# Reading a minibinder interface on a MoxR family ATPase

The target is a MoxR family ATPase from Cyanophyceae, or possibly one domain of it.

Target sequence: MTCKIKPLRSVDEKLLDYLLELVEQTRKHPDVLVGASPRAAVLWLQSSRARAWLKGRDYLIPDDLKSVAPNLLRHRLIIKPEAQLDGVKIDSIIANILKQITVPR

Starting binder: QRALSAAEEREFRRLFAEFRELAEELFGGDEPVLQAFERLFEAARRQGDLHSLFRTAMRYFLRVYDRRHGLADEDEERRRRRQ

Every structure and binding outcome here comes from prediction, and none has been measured.

## 1. E18N, E25K, F54R and L71F

With these changes in place, predicted binding falls sharply, and the starting binder remains the baseline.

The mutant cannot be placed reliably on the target. In the baseline, E18 rests on target P38, E25 forms a salt bridge with target R39, F54 lies against target V23, R27 and P38, and L71 contacts target L8 and R9. E25K and F54R both put positive charge near target arginines, which could cause repulsion, but no change is tested alone.

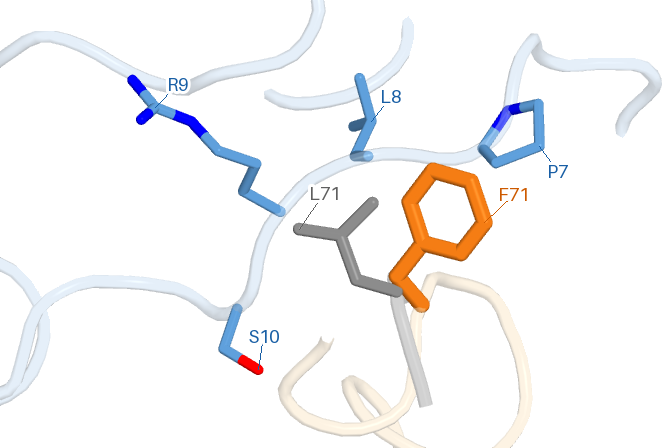
L71F near target P7, L8, R9 and S10, with the old side chain in gray, the new one in orange and target residues in blue. Throughout, dashed lines are the polar contacts of just the one model drawn; the text goes by what most predictions agree on, which may be fewer bonds.

## 2. R14N, L22W, E25D and L71I

If these changes are made, the binder is predicted to bind much worse, so none is kept.

W22 still covers target P38 and R39, but the shorter D25 loses the salt bridge to R39. I71 gives up the backbone hydrogen bond to target L8, and binder L26 leaves target V42. N14 removes a positive charge near target R27, but any relief is apparently outweighed.

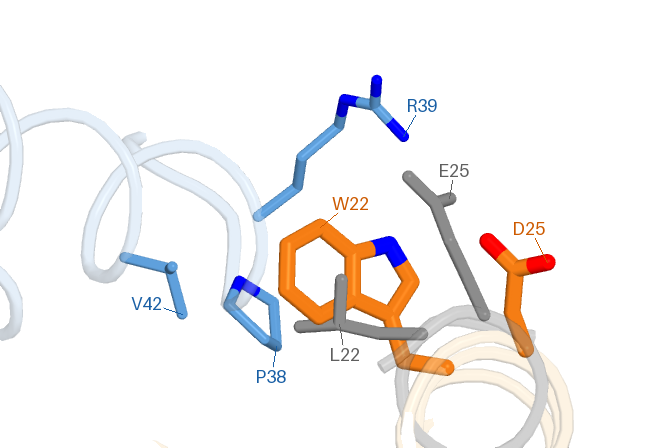
L22W and E25D beside target P38, R39 and V42.

## 3. M58L and L71E

The M58L/L71E mutant looks like neither a better nor a worse binder in the prediction, and the baseline stands.

On helix 3, L58 keeps methionine's contacts with target L20, P38 and A41 and adds V23. E71 lets go of target L8 and R9. A gain may be cancelling a loss, or neither change may matter much.

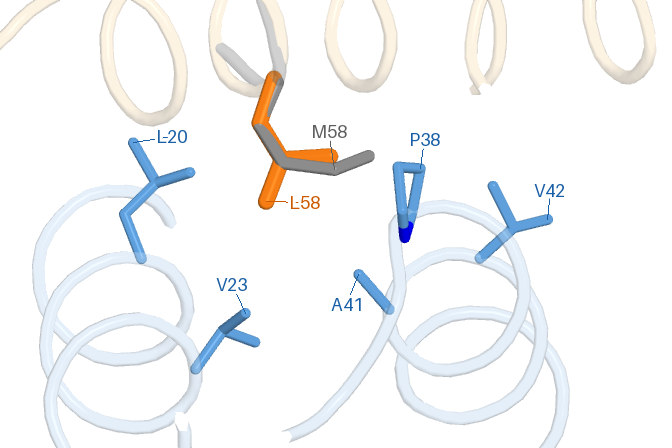
M58L among target L20, V23, P38, A41 and V42.

## 4. G70V

When G70V is modeled, the complex is stabilized, and this mutant becomes the baseline.

The contacts do not explain the gain. Glycine and valine both only graze target L8 and R49, and binder H69 even loses its backbone hydrogen bond to R49. Replacing a flexible glycine may steady this part of helix 3.

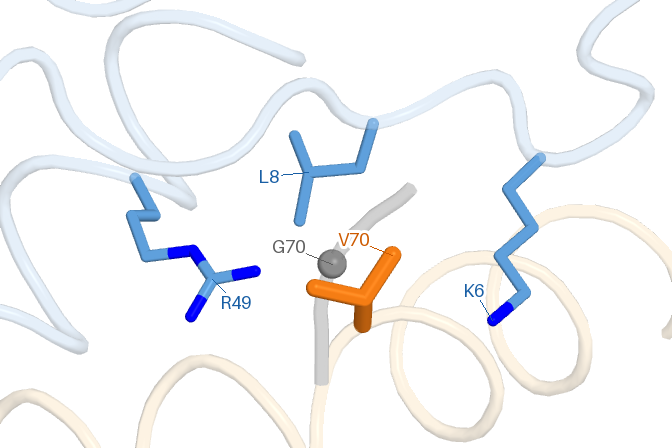
G70V near target K6, L8 and R49.

## 5. F54Y, R63T, V70W and E74V

If you make these changes, predicted binding goes down steeply, so the baseline keeps only G70V.

Y54 retains phenylalanine's contacts and adds a hydrogen bond to the backbone of target A36, while W70 leans on target R49. However, T63 loses the salt bridge to target E13, as does binder R59. Position 74 makes no lasting contact either way. The lost charge pairs are plausible causes, though the effects cannot be separated.

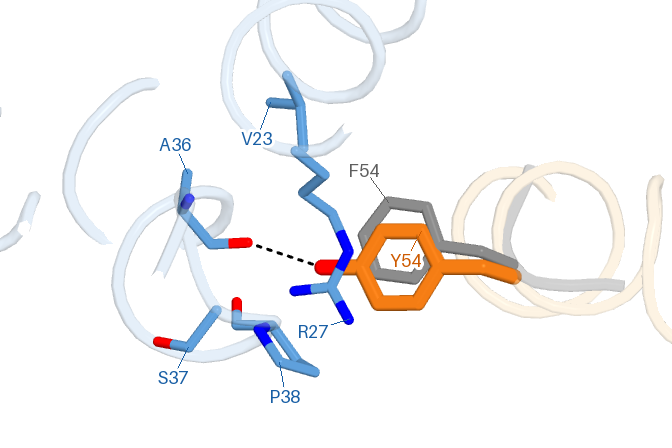
F54Y with target V23, R27, A36, S37 and P38.

## 6. F19H and H69Y

With F19H and H69Y in place, predicted binding drops a long way, and both are discarded.

No dependable binding arrangement emerges. In the baseline, F19 on helix 1 rests on target P38, whereas H69 has no persistent partner. A more polar ring at position 19 could disturb that nonpolar contact, but this pair cannot tell us which change is responsible.

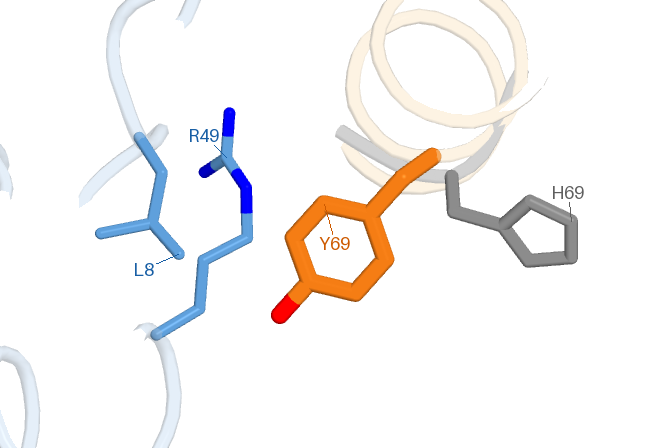
H69Y near target L8 and R49.

## 7. M58L, Y65E, D73G and E77L

If these changes are made, the binder is expected to bind better, and all four enter the baseline.

L58 again adds target V23 to its contacts. E65 keeps tyrosine's contact with target V42 and hydrogen bond to Q46, and gains a salt bridge with R49. L77 reaches target I5, where glutamate had no steady partner, while position 73 stays out of contact. Binder E18 also pairs with target R27. Better charge matching and added nonpolar contact may both help, but the credit belongs to the set.

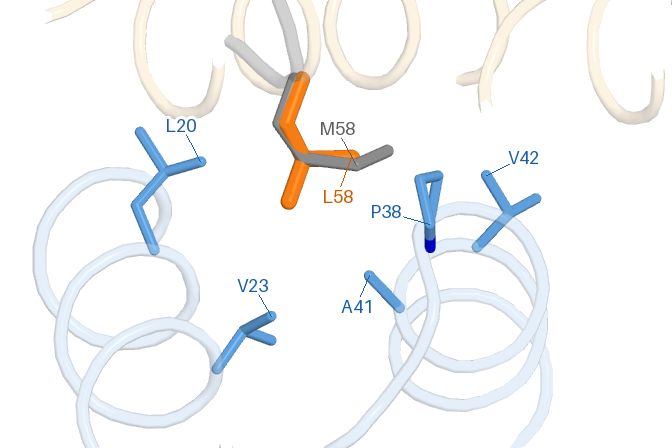
M58L in the patch formed by target L20, V23, P38, A41 and V42.

## 8. F19H

The F19H mutant looks like a far worse binder in the prediction and is not kept.

H19 loses phenylalanine's contact with target P38. Binder E18 and L22 leave that proline too, and E11 and F12, earlier in helix 1, take their place. The helix appears to have shifted along the target, suggesting that F19 helps hold it in position. This change could be enough to explain mutant 6.

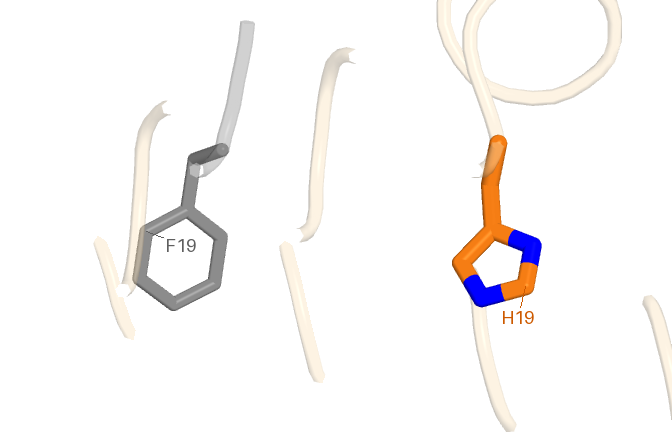
F19H, with the earlier binder superimposed on the mutant's pose and no target residue near enough to be drawn.

## 9. V70W

When V70W is modeled, the complex is destabilized, so valine stays.

In the current baseline, V70 sits against target S10. Tryptophan contacts target R9 instead, and farther away the salt bridge from binder E18 to target R27 disappears, along with binder L22's contact with target V42. The large ring may be nudging the whole binder out of place.

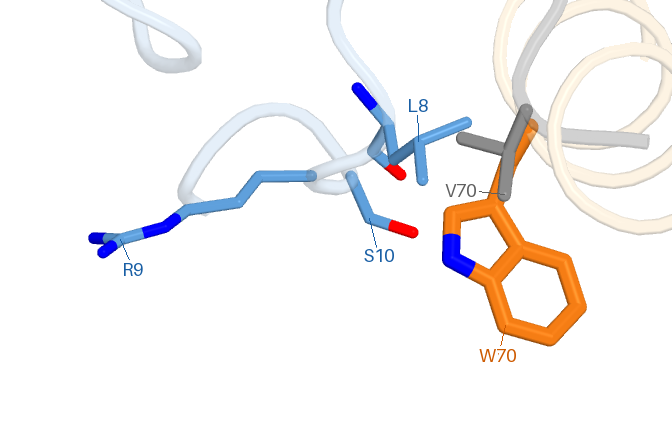
V70W beside target L8, R9 and S10.

## 10. F54I

If you make F54I, predicted binding goes down heavily, and the baseline is unchanged.

F54 spans target V23, E24, R27 and P38, but isoleucine reaches only R27. Neighboring binder R55 also stops lying against target L20 and E24. Both side chains are hydrophobic, so the loss probably reflects shape: a broad, flat ring covers a surface that a short, branched chain cannot.

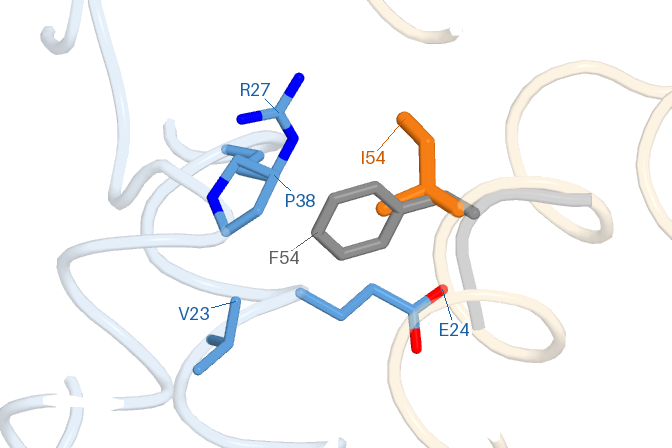
F54I with target V23, E24, R27 and P38.

## 11. R63N and E65T

With R63N and E65T in place, predicted binding falls markedly, and neither is carried forward.

N63 loses the salt bridge to target E13. T65 only brushes target V42, giving up the hydrogen bond to Q46 and the salt bridge to R49. Both replacements are shorter and uncharged, so the result suggests that reach and charge matter at one or both positions.

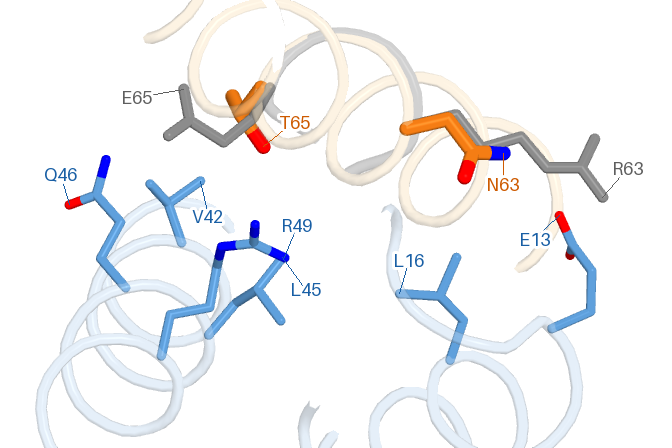
R63N and E65T with target E13, L16, V42, L45, Q46 and R49.

## 12. L62I and D66W

If L62I and D66W are made, the binder is predicted to bind worse, so the baseline holds.

I62 keeps target L16 and V42 and adds A41, but loses L19, L20 and L45. W66 spreads over a largely nonpolar target patch including L8, V11, L15, L45 and L60, and hydrogen-bonds to the S10 backbone. Gone are aspartate's hydrogen bond to the target V11 backbone and the salt bridges from binder positions 65 and 66 to target R49. The extra packing apparently fails to repay these losses.

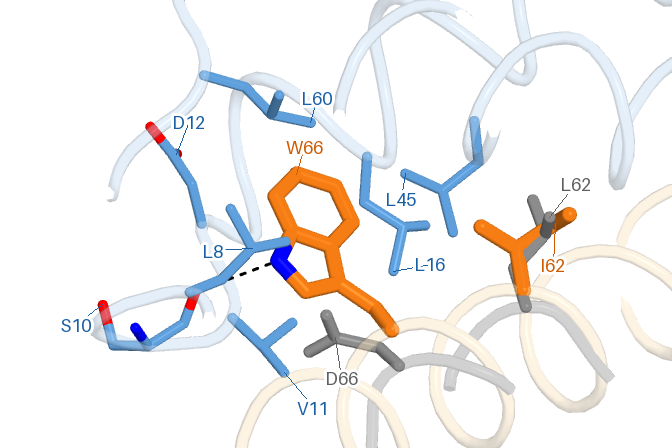
L62I and D66W with target L8, S10, V11, D12, L16, L45 and L60.

## 13. L58R

The L58R mutant looks like a much worse binder in the model, and leucine is retained.

The binder adopts a different pose, in which R58 has no steady target contact. Leucine had nestled among target L20, V23, P38 and A41. Burying a charge there would cost its favorable interactions with water and offer no acidic partner, which likely explains the rearrangement.

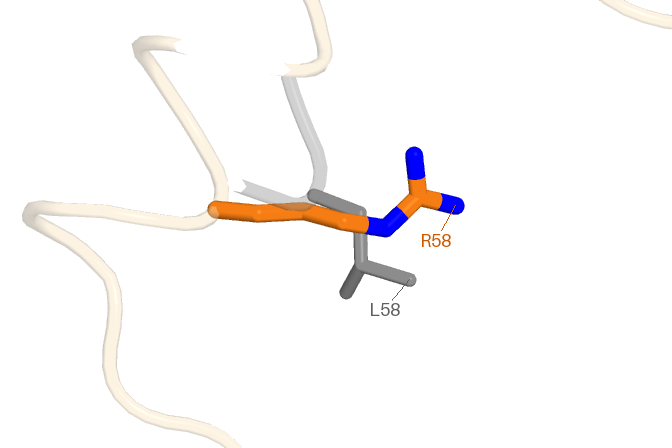
L58R, with the earlier binder overlaid on the mutant's pose and no target residue close enough to be drawn.

## 14. V70F

When V70F is modeled, the complex becomes less stable, and the change is dropped.

F70 gives up valine's contact with target S10 and only skims L8, while binder E65 packs less closely against target Q46. Together with the tryptophan result, this suggests that the site suits a compact side chain better than an aromatic ring.

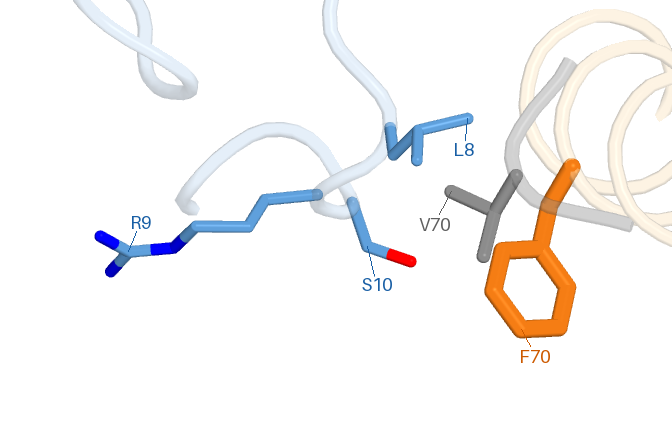
V70F next to target L8, R9 and S10.

## 15. R14Y, E18S, R55A and E65P

If you make these changes, predicted binding goes far down, and none is adopted.

The prediction finds no convincing placement for the binder. R14 had no steady contact, but the other changes remove side chains that formed salt bridges: E18 to target R27, R55 to target E21 and E24, and E65 to target R49. Proline may also distort helix 3, since it cannot donate a backbone hydrogen bond. Any of these could contribute.

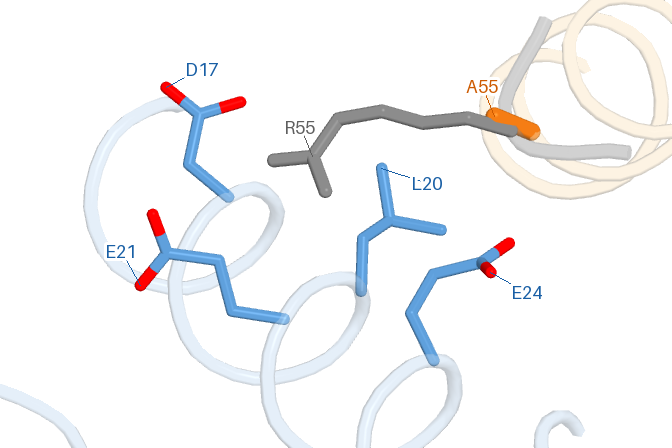
R55A opposite target D17, L20, E21 and E24.

## 16. F61I and H69Y

With F61I and H69Y in place, predicted binding rises, and both join the baseline.

Y69 keeps histidine's contact with target R49 and extends to L8. I61 lightly touches target V42, where phenylalanine had no lasting contact. The gain comes despite lost salt bridges from binder E18 to target R27 and binder R59 to target E13. Tyrosine's larger ring is an attractive explanation, but its effect is not isolated from F61I.

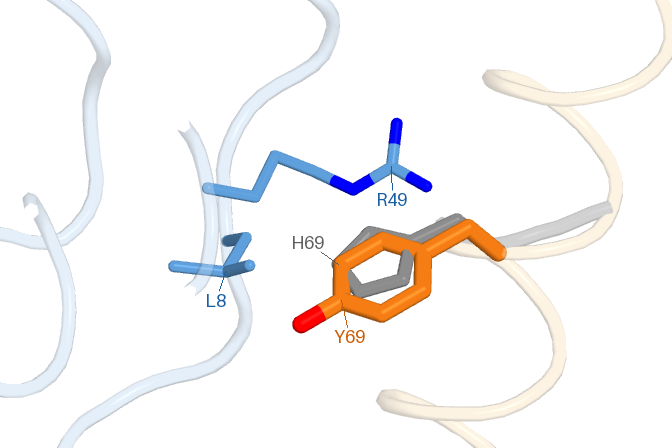
H69Y alongside target L8 and R49.

## What the target wants from a binder

The best design overall is mutant 16, which carries M58L, F61I, Y65E, H69Y, G70V, D73G and E77L and is predicted to bind far better than the starting binder.

Final binder: QRALSAAEEREFRRLFAEFRELAEELFGGDEPVLQAFERLFEAARRQGDLHSLFRTALRYILRVEDRRYVLAGEDELRRRRRQ

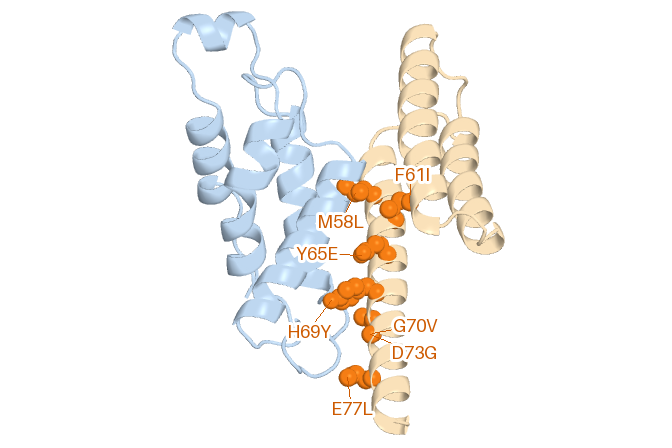
The whole final complex, with the target in pale blue, the binder in pale orange and side chains that differ from the start as orange spheres.

The predictions favor a hydrophobic center, with binder F19, L22, F54 and L58 gathered around target P38, and L26 and L62 on target V42. Single changes give the firmest guidance: phenylalanine over histidine at 19, phenylalanine over isoleucine at 54, and leucine over arginine at 58.

Around that center, they favor complementary charges, although this evidence comes from combined changes. Binder R55, R59 and R63 meet the target's acidic stripe of E13, D17, E21 and E24. Binder E25 pairs with target R39, while binder E65 and D66 pair with target R49 and hydrogen-bond to Q46 and the S10–V11 loop, respectively.

Toward the end of helix 3, the favored design places Y69 on target L8 and R49, a compact V70 on target S10, and L77 on target P7. The predictions argue against aromatic bulk at binder position 70, polar or charged groups in the hydrophobic center, and shortening or neutralizing the side chains that form the surrounding salt bridges.